# Mutating a minibinder against an aminoglycoside nucleotidyltransferase

The target was an aminoglycoside nucleotidyltransferase from Cyanophyceae, or possibly one domain of it. The site lay mainly on its strands and loops, a surface of mixed charged and nonpolar residues.

Target sequence: MNDAVSENHIQALKFIIPIFEEHNITYRITGGLAGNLYGSHWELHDIDIEVARKDIELVAELFKEYIAIDLMRIVDDEFDLFMMTLVIHGVDVEINQAEEAFIYHHDTPVKLDDDLSVFNTFYYEGLRLKVKPLKQIIEYKELLGRHQDVIDLITLTS

The starting binder, 66 residues in three helices: MKRRLAKMSDEELEEFFDKNWPKLWEGYLREAKQKGEEPEPEEEVKREYRKEFLEAIARYKRYLAQ

In silico complex, binder last:
Amino acid sequence: MNDAVSENHIQALKFIIPIFEEHNITYRITGGLAGNLYGSHWELHDIDIEVARKDIELVAELFKEYIAIDLMRIVDDEFDLFMMTLVIHGVDVEINQAEEAFIYHHDTPVKLDDDLSVFNTFYYEGLRLKVKPLKQIIEYKELLGRHQDVIDLITLTS
Amino acid sequence: MKRRLAKMSDEELEEFFDKNWPKLWEGYLREAKQKGEEPEPEEEVKREYRKEFLEAIARYKRYLAQ
Repeated sequence: MNDAVSENHIQALKFIIPIFEEHNITYRITGGLAGNLYGSHWELHDIDIEVARKDIELVAELFKEYIAIDLMRIVDDEFDLFMMTLVIHGVDVEINQAEEAFIYHHDTPVKLDDDLSVFNTFYYEGLRLKVKPLKQIIEYKELLGRHQDVIDLITLTS
Repeated sequence: MKRRLAKMSDEELEEFFDKNWPKLWEGYLREAKQKGEEPEPEEEVKREYRKEFLEAIARYKRYLAQ
């Protein structure tokens, strides 16, 4: 489980999180890393972070030297997100605006929960991390039809 | 998503953009309404966004080639 999070992932977090805290960036960790923090065994590729609308342009400026895909709205069959991709220590870090984030369920957009004031705190590798509640992660995985992911996460709820 | 985009040819990226343009246009209109702004003409917005999209993916492709 903990082996899924590589040293490069840890170094990327140690670079990003202190800067977020210094600038009072409102954020939550989500996606595969959030699942790993809750105890999943998922292979970890990207670090996924949602950031408040009020902060996302500042984040783009603060990390502009690391931007691989500029902040823009990107839509595919599953997602409609305002997002950027950073690469830090060889790790892709996907940062999306929490507000006005949608997923598609049968071609119908469903707005995601954007209340970043609701989070669980994890102490990990000397960092204090704000993490999306597990129940909310399960809910969006259900909407995407990712049945195995839902099963994996439900087994972590005691 | 971004890794799949990086594997697409220029022609495939154009088709992907065109397929998803109606959804992107709806997003643009929502944002303009929230800001109280008049929307620009659709063809102008589409042209500008297509350019930005293709340039962003080209930059990412170059990053991956390093």

All structures and outcomes here came from computation, and none was measured in an experiment. Each mutant was made from, and compared with, the best design so far, called the parent.

Mutant 1. K2L+R30T+Q34L+A65K changed all three binder helices. K2 had rested on target I69, R30 had paired with target E100 and lain against F102, Q34 had hydrogen-bonded to the same E100, and A65 had no lasting contact. The predicted verdict was that binding worsened, so the parent stayed. The mutant could not be placed reliably on the target, which left the cause open.

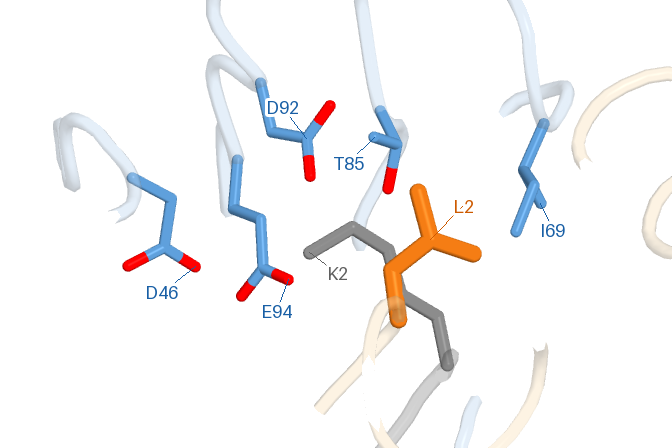
K2L near target D46, I69, T85, D92 and E94, with the old side chain gray, the new one orange and target residues blue. Dashes in these pictures mark polar contacts in a single prediction; the text follows the consensus of the predictions, so the two can differ.

Mutant 2. R30F replaced only the helix 2 arginine, which sat by target E100 and F102 and near the like charge of R73. Computed affinity fell far below the parent's, and the mutation was dropped. No trustworthy pose emerged. Since both threonine and phenylalanine lack the charge, the salt bridge to target E100 plausibly outweighed any repulsion from R73.

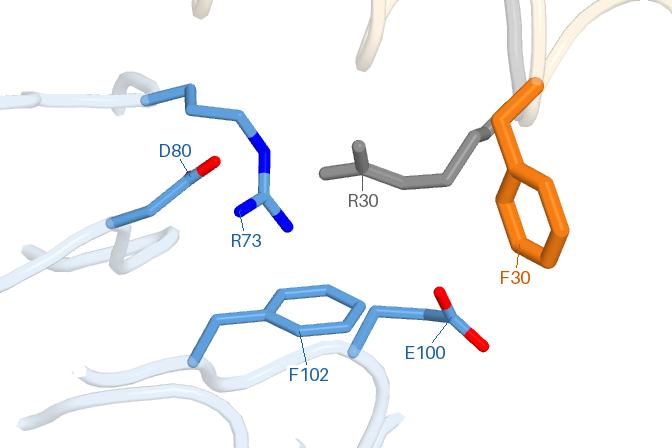
R30F, laid onto the parent's pose, with target R73, D80, E100 and F102.

Mutant 3. I57F changed a helix 3 isoleucine that had no consistent contact with the target. Adding it was predicted to tighten binding, and this mutant became the parent. The new ring lay against target I69 and I74. Probably the larger side chain buried a nonpolar patch that isoleucine could not reach.

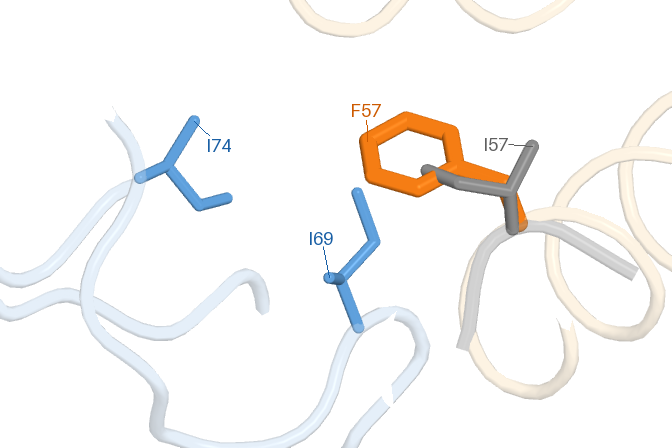
I57F with target I69 and I74.

Mutant 4. In K23R+K33R+Q34A+E52N, the old K23 had leaned on target V75 and Y104, Q34 in this parent had hydrogen-bonded to target R53, E52 had grazed target M72, and K33 had been free. In a word, the prediction was neutral, and nothing was kept. R23 retained the lysine's contacts and paired with target D107, while A34 lost the hydrogen bond. Binder R30 and E31 gained salt bridges to target D80 and R53, respectively, so gains and losses may have cancelled.

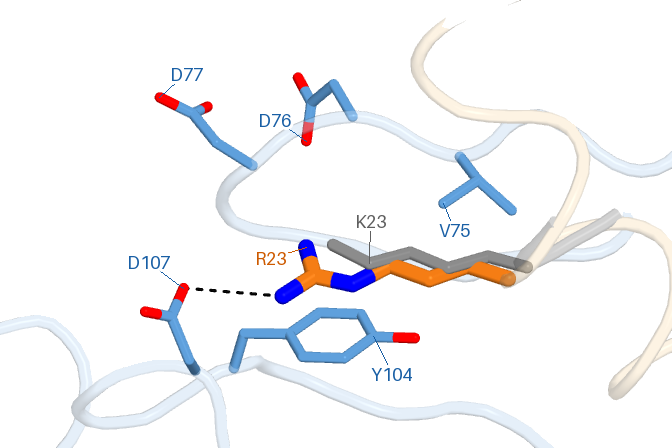
K23R with target V75, D76, D77, Y104 and D107.

Mutant 5. F16H exchanged a helix 2 ring that had rested on target D76. This mutant was predicted to bind more tightly than the parent and took its place. Histidine kept that contact and added a hydrogen bond to the backbone of target V75. A polar ring likely suited an acid and an accessible backbone better than a hydrocarbon ring did.

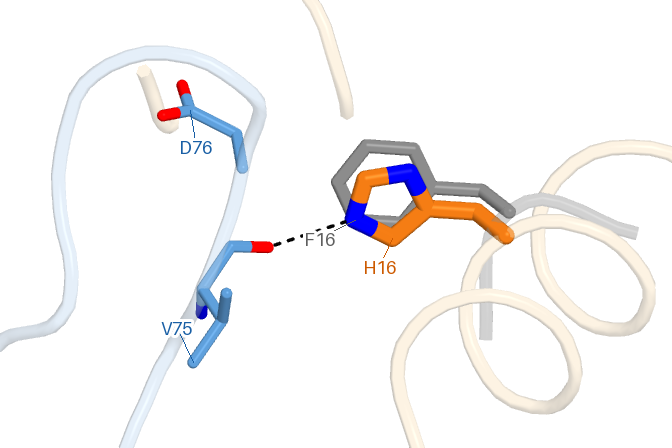
F16H with target V75 and D76.

Mutant 6. Q34E put an acid in helix 2 where glutamine had lain against target R53. Modelled binding held steady, and the parent was retained. Although glutamate can pair with arginine, E34 found no lasting partner, suggesting that the glutamine's contact had been worth little.

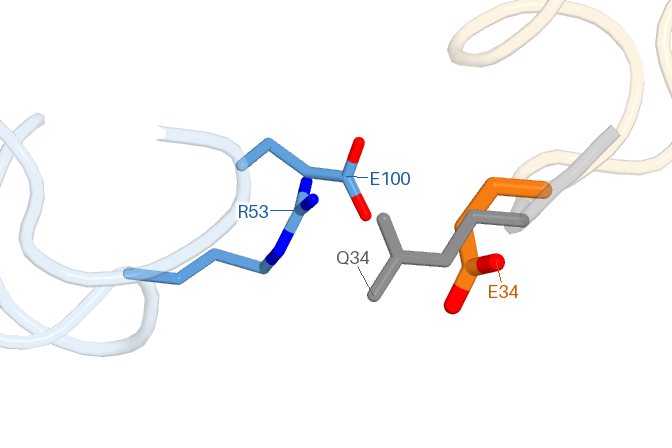
Q34E with target R53 and E100.

Mutant 7. K7A trimmed a helix 1 lysine that had no regular target partner. Predicted affinity stayed near the parent's, and the mutation was not adopted. Alanine was equally uninvolved. A salt bridge appeared between binder K19 and target D77, without evident benefit.

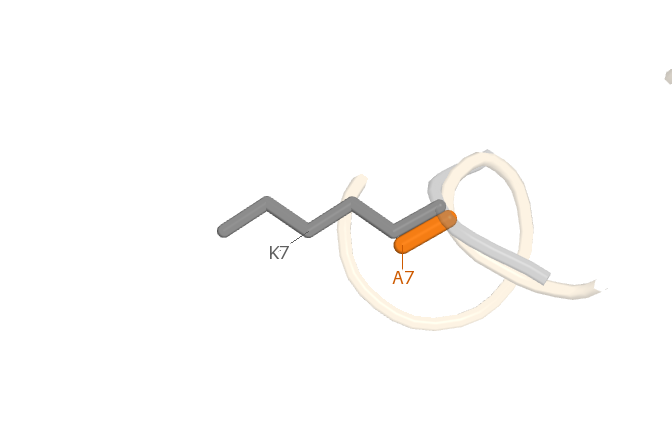
K7A, with no target residue close enough to draw.

Mutant 8. L5M+K19S+F57N+R59M altered L5, which had skimmed target I74; K19, unengaged in the parent; F57, on target I69 and I74; and R59, paired with target D70. Together they were expected to make binding far weaker, and were discarded. No dependable pose was found. Losing both the ring and the salt bridge from helix 3 was a plausible cause, though neither loss was isolated here.

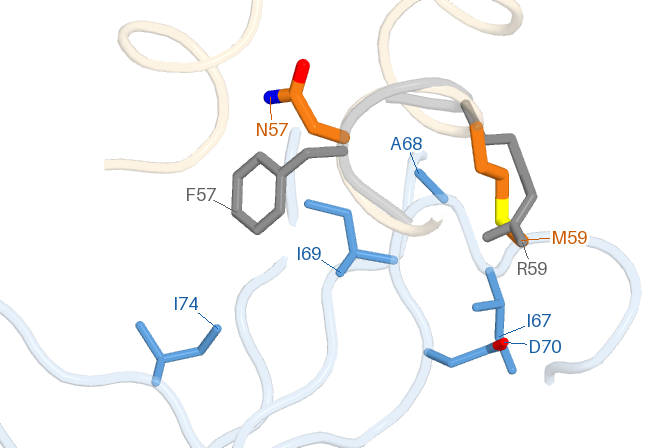
R59M and F57N with target I67, A68, I69, D70 and I74.

Mutant 9. Next came K2H+R4K+Y49N+F53I. By now K2 formed salt bridges with target D46, D92 and E94 and lay along I69 and T85. Binder R4 paired with target D76, Y49 hydrogen-bonded to the backbone of target R73, and F53 brushed target M72. The forecast, in a word, was worse, and the parent stayed. H2 hydrogen-bonded to target T85 but lost the salt bridges, K4 reached target D76, D77 and E78, N49 disengaged, and I53 remained marginal. The lost charge at binder position 2 was a reasonable suspect.

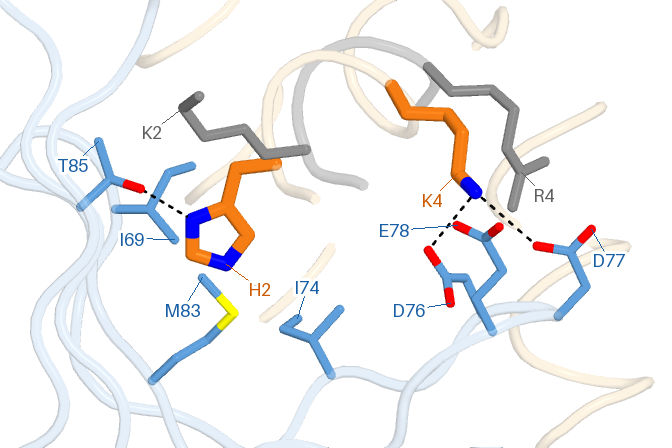
K2H and R4K with target I69, I74, D76, D77, E78, M83 and T85.

Mutant 10. K23R+K33R+E48M+Y49Q changed K23, on target V75 and Y104, and Y49, on target R73, along with the unengaged K33 and E48. The mutant was computed to bind more tightly and became the parent, with all four mutations. R23 kept its packing and added a hydrogen bond to target Y104, while the other three made no stable contact. That bond may have helped, but K23R and K33R had also been in the neutral mutant 4, so no single mutation could take the credit.

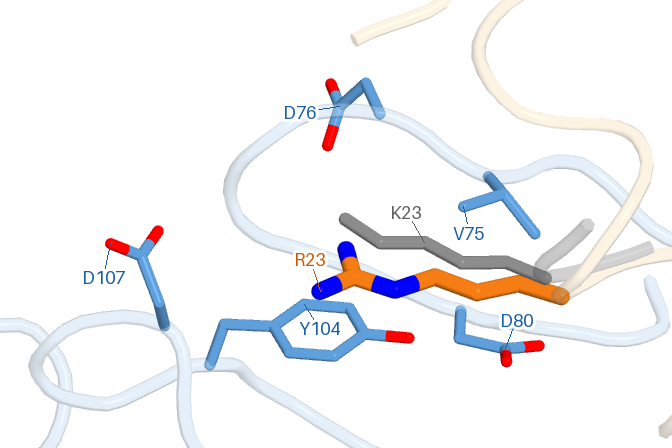
K23R with target V75, D76, D80, Y104 and D107.

Mutant 11. In N20M+A56K+F57L+Y60K, N20 had sat on target V75, A56 had lightly met the surface around target D70, and F57 had covered target I69 and I74. Y60 had touched target A68 and I69 and hydrogen-bonded to D92. The computed verdict was that binding worsened greatly, and the set was rejected. The binder shifted: L57 hardly reached target I69, K60 lacked the hydrogen bond, and K2 parted from target D46 and E94. Losing two aromatic rings may have unseated it, despite new contacts from M20 and K56.

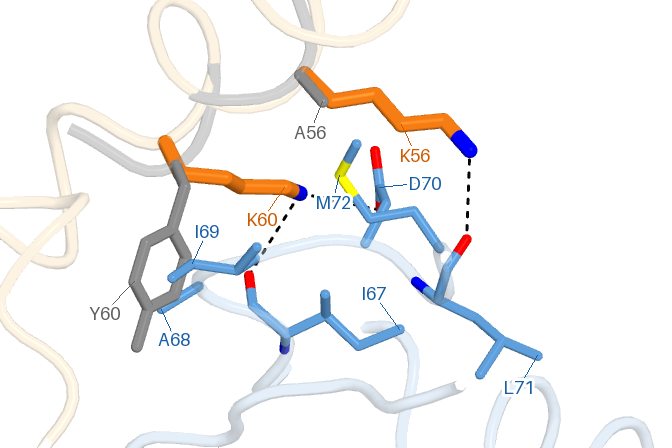
Y60K and A56K, with the parent laid onto the new pose, beside target residues I67 through M72.

Mutant 12. L24A shortened a helix 2 leucine nestled against target R73 and V75. Predicted affinity decreased relative to the parent, so leucine stayed. Alanine scarcely reached either residue, which suggested that the leucine's bulk filled useful space.

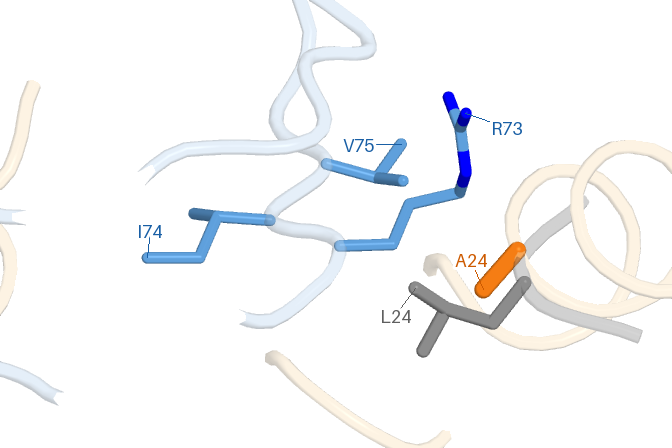
L24A with target R73, I74 and V75.

Mutant 13. E52N, now alone, removed a helix 3 charge that had only grazed target M72. It was expected to make binding no different and was left out. Asparagine made the same faint contact, as befitted a position at the rim.

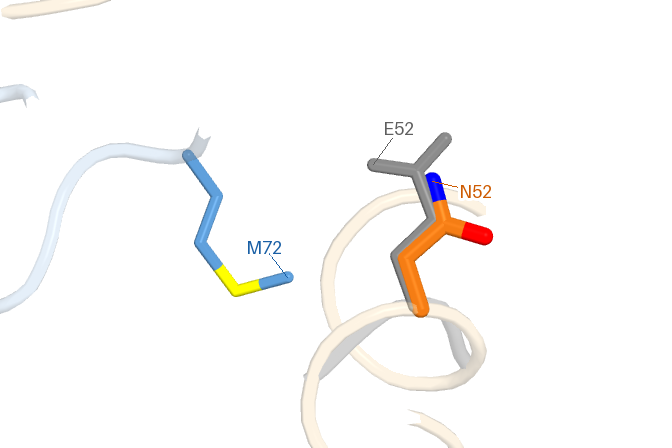
E52N with target M72.

Mutant 14. N20L replaced the helix 2 asparagine on target V75 with a nonpolar residue of similar size. In short, the prediction was far worse, and asparagine was kept. Leucine touched target V75 and D76, and binder E31 lost its salt bridge to target R53. Like methionine in mutant 11, leucine may have screened the target's D76 from water, though the contacts did not fully explain so large a drop.

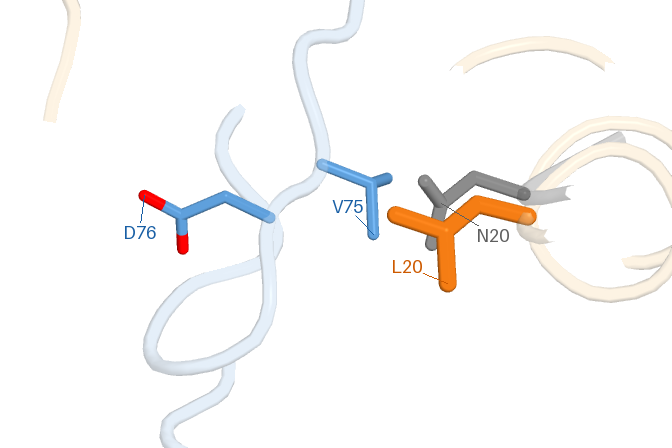
N20L with target V75 and D76.

Mutant 15. L5K+L24R+R30G+R59H replaced L5, at the fringe of target I74; L24, on target R73 and V75; and the arginines paired with target E100 and D70. This mutant was modelled as binding much less tightly than the parent and was set aside. K5 paired with target D76 and R24 bonded to the backbone of target R73, but G30 and H59 made neither original salt bridge. Those losses probably contributed, and glycine may also have loosened helix 2.

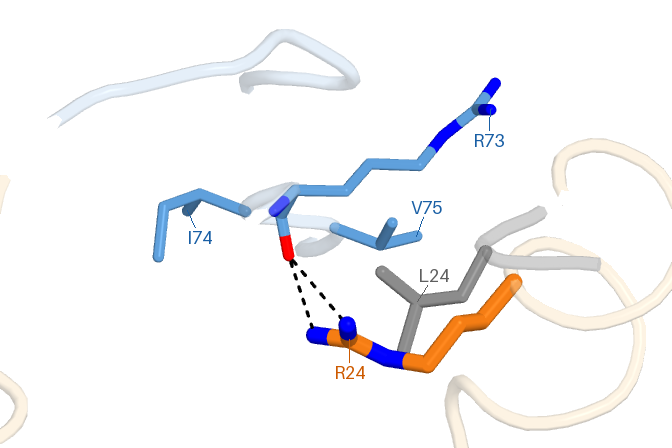
L24R with target R73, I74 and V75.

Mutant 16. M1F+K2M+R59T+Y63W altered both ends of the binder. M1 had lain among target I74, D76, F79 and L81, K2 had engaged the target's acidic cluster of D46, D92 and E94, R59 had paired with target D70, and Y63 had touched target V87 and bonded to D92. By the predicted verdict, binding worsened, and the parent stood. F1, M2 and W63 all found nonpolar contacts, but these apparently did not repay the lost salt bridges of K2 and R59 and the tyrosine's hydrogen bond.

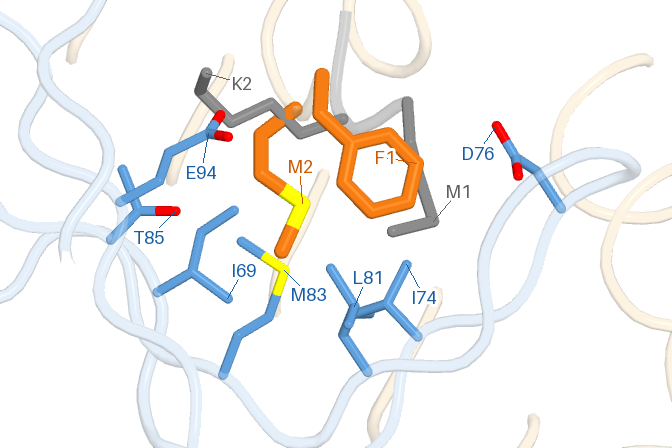
M1F and K2M with target I69, I74, D76, L81, M83, T85 and E94.

Mutant 17. R3D reversed a helix 1 charge that had paired with target D46 and D92. Computed affinity was roughly maintained, and the parent was unchanged. Aspartate lost both salt bridges and sat near the like charge of target D46. The contacts did not explain this tolerance, a reminder that a modelled salt bridge need not contribute much.

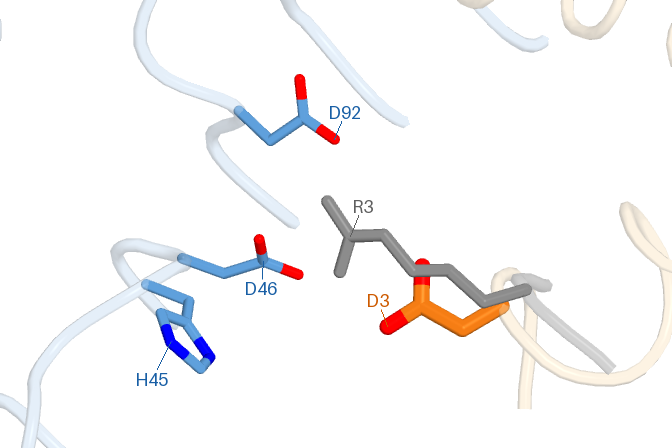
R3D with target H45, D46 and D92.

Mutant 18. K2E+R4H+R23N+R59N replaced four basic residues: K2 at the target's acidic cluster, R4 at target D76 and E78, R23 at target V75 and Y104, and R59 at target D70. Adding these was predicted to weaken binding greatly, and none was kept. N23 preserved the arginine's contacts, but H4 and N59 disengaged, and E2 lay close to target E94. Lost charge pairing, compounded by repulsion, was the likely reason.

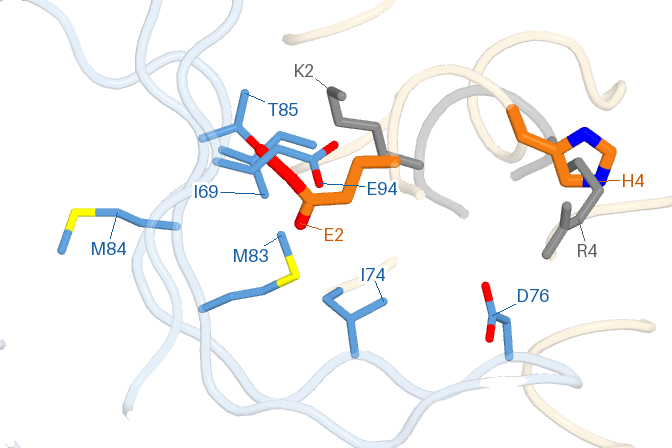
K2E and R4H with target I69, I74, D76, M83, M84, T85 and E94.

Mutant 19. K2L+H16Y+E31F+Y63R changed K2 at the acidic cluster, H16 at target V75 and D76, E31 at target R53, and Y63 at target V87 and D92. Summed up briefly, the prediction was much worse, and the parent remained. Y16 kept the backbone hydrogen bond, L2 and F31 lost their salt bridges, and R63 turned to the backbone of target I67 and A68. Every mutant lacking K2 had fared worse, which implicated that lysine, although it was never changed alone.

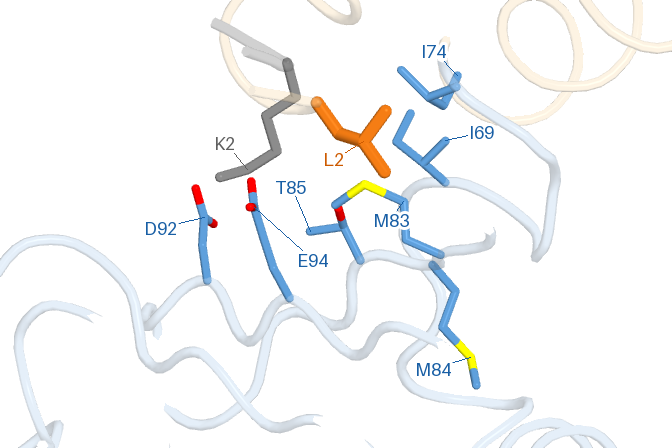
K2L with target I69, I74, M83, M84, T85, D92 and E94.

The best design overall was mutant 10, which carried F16H+K23R+K33R+E48M+Y49Q+I57F relative to the start. It was predicted to bind far better than the starting binder, with a confidently modelled interface.

Final sequence: MKRRLAKMSDEELEEHFDKNWPRLWEGYLREARQKGEEPEPEEEVKRMQRKEFLEAFARYKRYLAQ

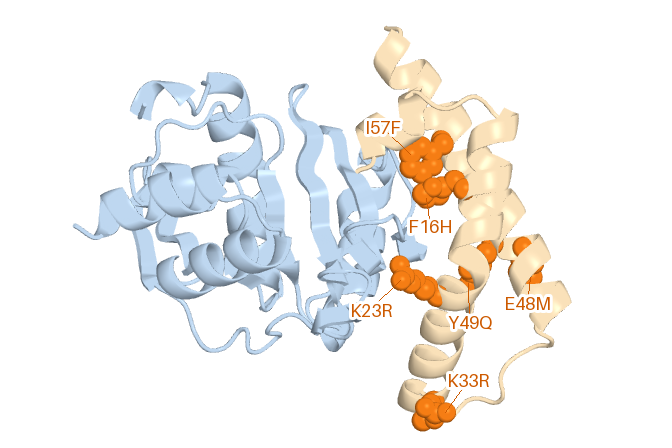
The whole final complex, with the target pale blue, the binder pale orange and side chains that differ from the start as orange spheres.

On the evidence of single mutations, the predictions favored an aromatic ring at binder position 57 over target I69 and I74, and a polar ring at 16 that could bond to the backbone of target V75. Further along helix 2, they favored asparagine over leucine at 20, a bulky nonpolar side chain at 24 against target R73 and V75, and arginine at 30 beside target E100 and F102.

Less certainly, since the evidence came from combined mutations, they favored positive residues at binder position 2, facing target D46, D92 and E94, and at 59, facing target D70. The same caution applied to tyrosines at 60 and 63 near target D92 and arginine at 23 by target Y104. Binder positions 3, 7, 34 and 52 tolerated the single changes tried. The changes to avoid, as modelled, were making position 20 nonpolar, shrinking 24, removing the rings at 57 and 60, and giving up the positive charges at 2, 30 and 59.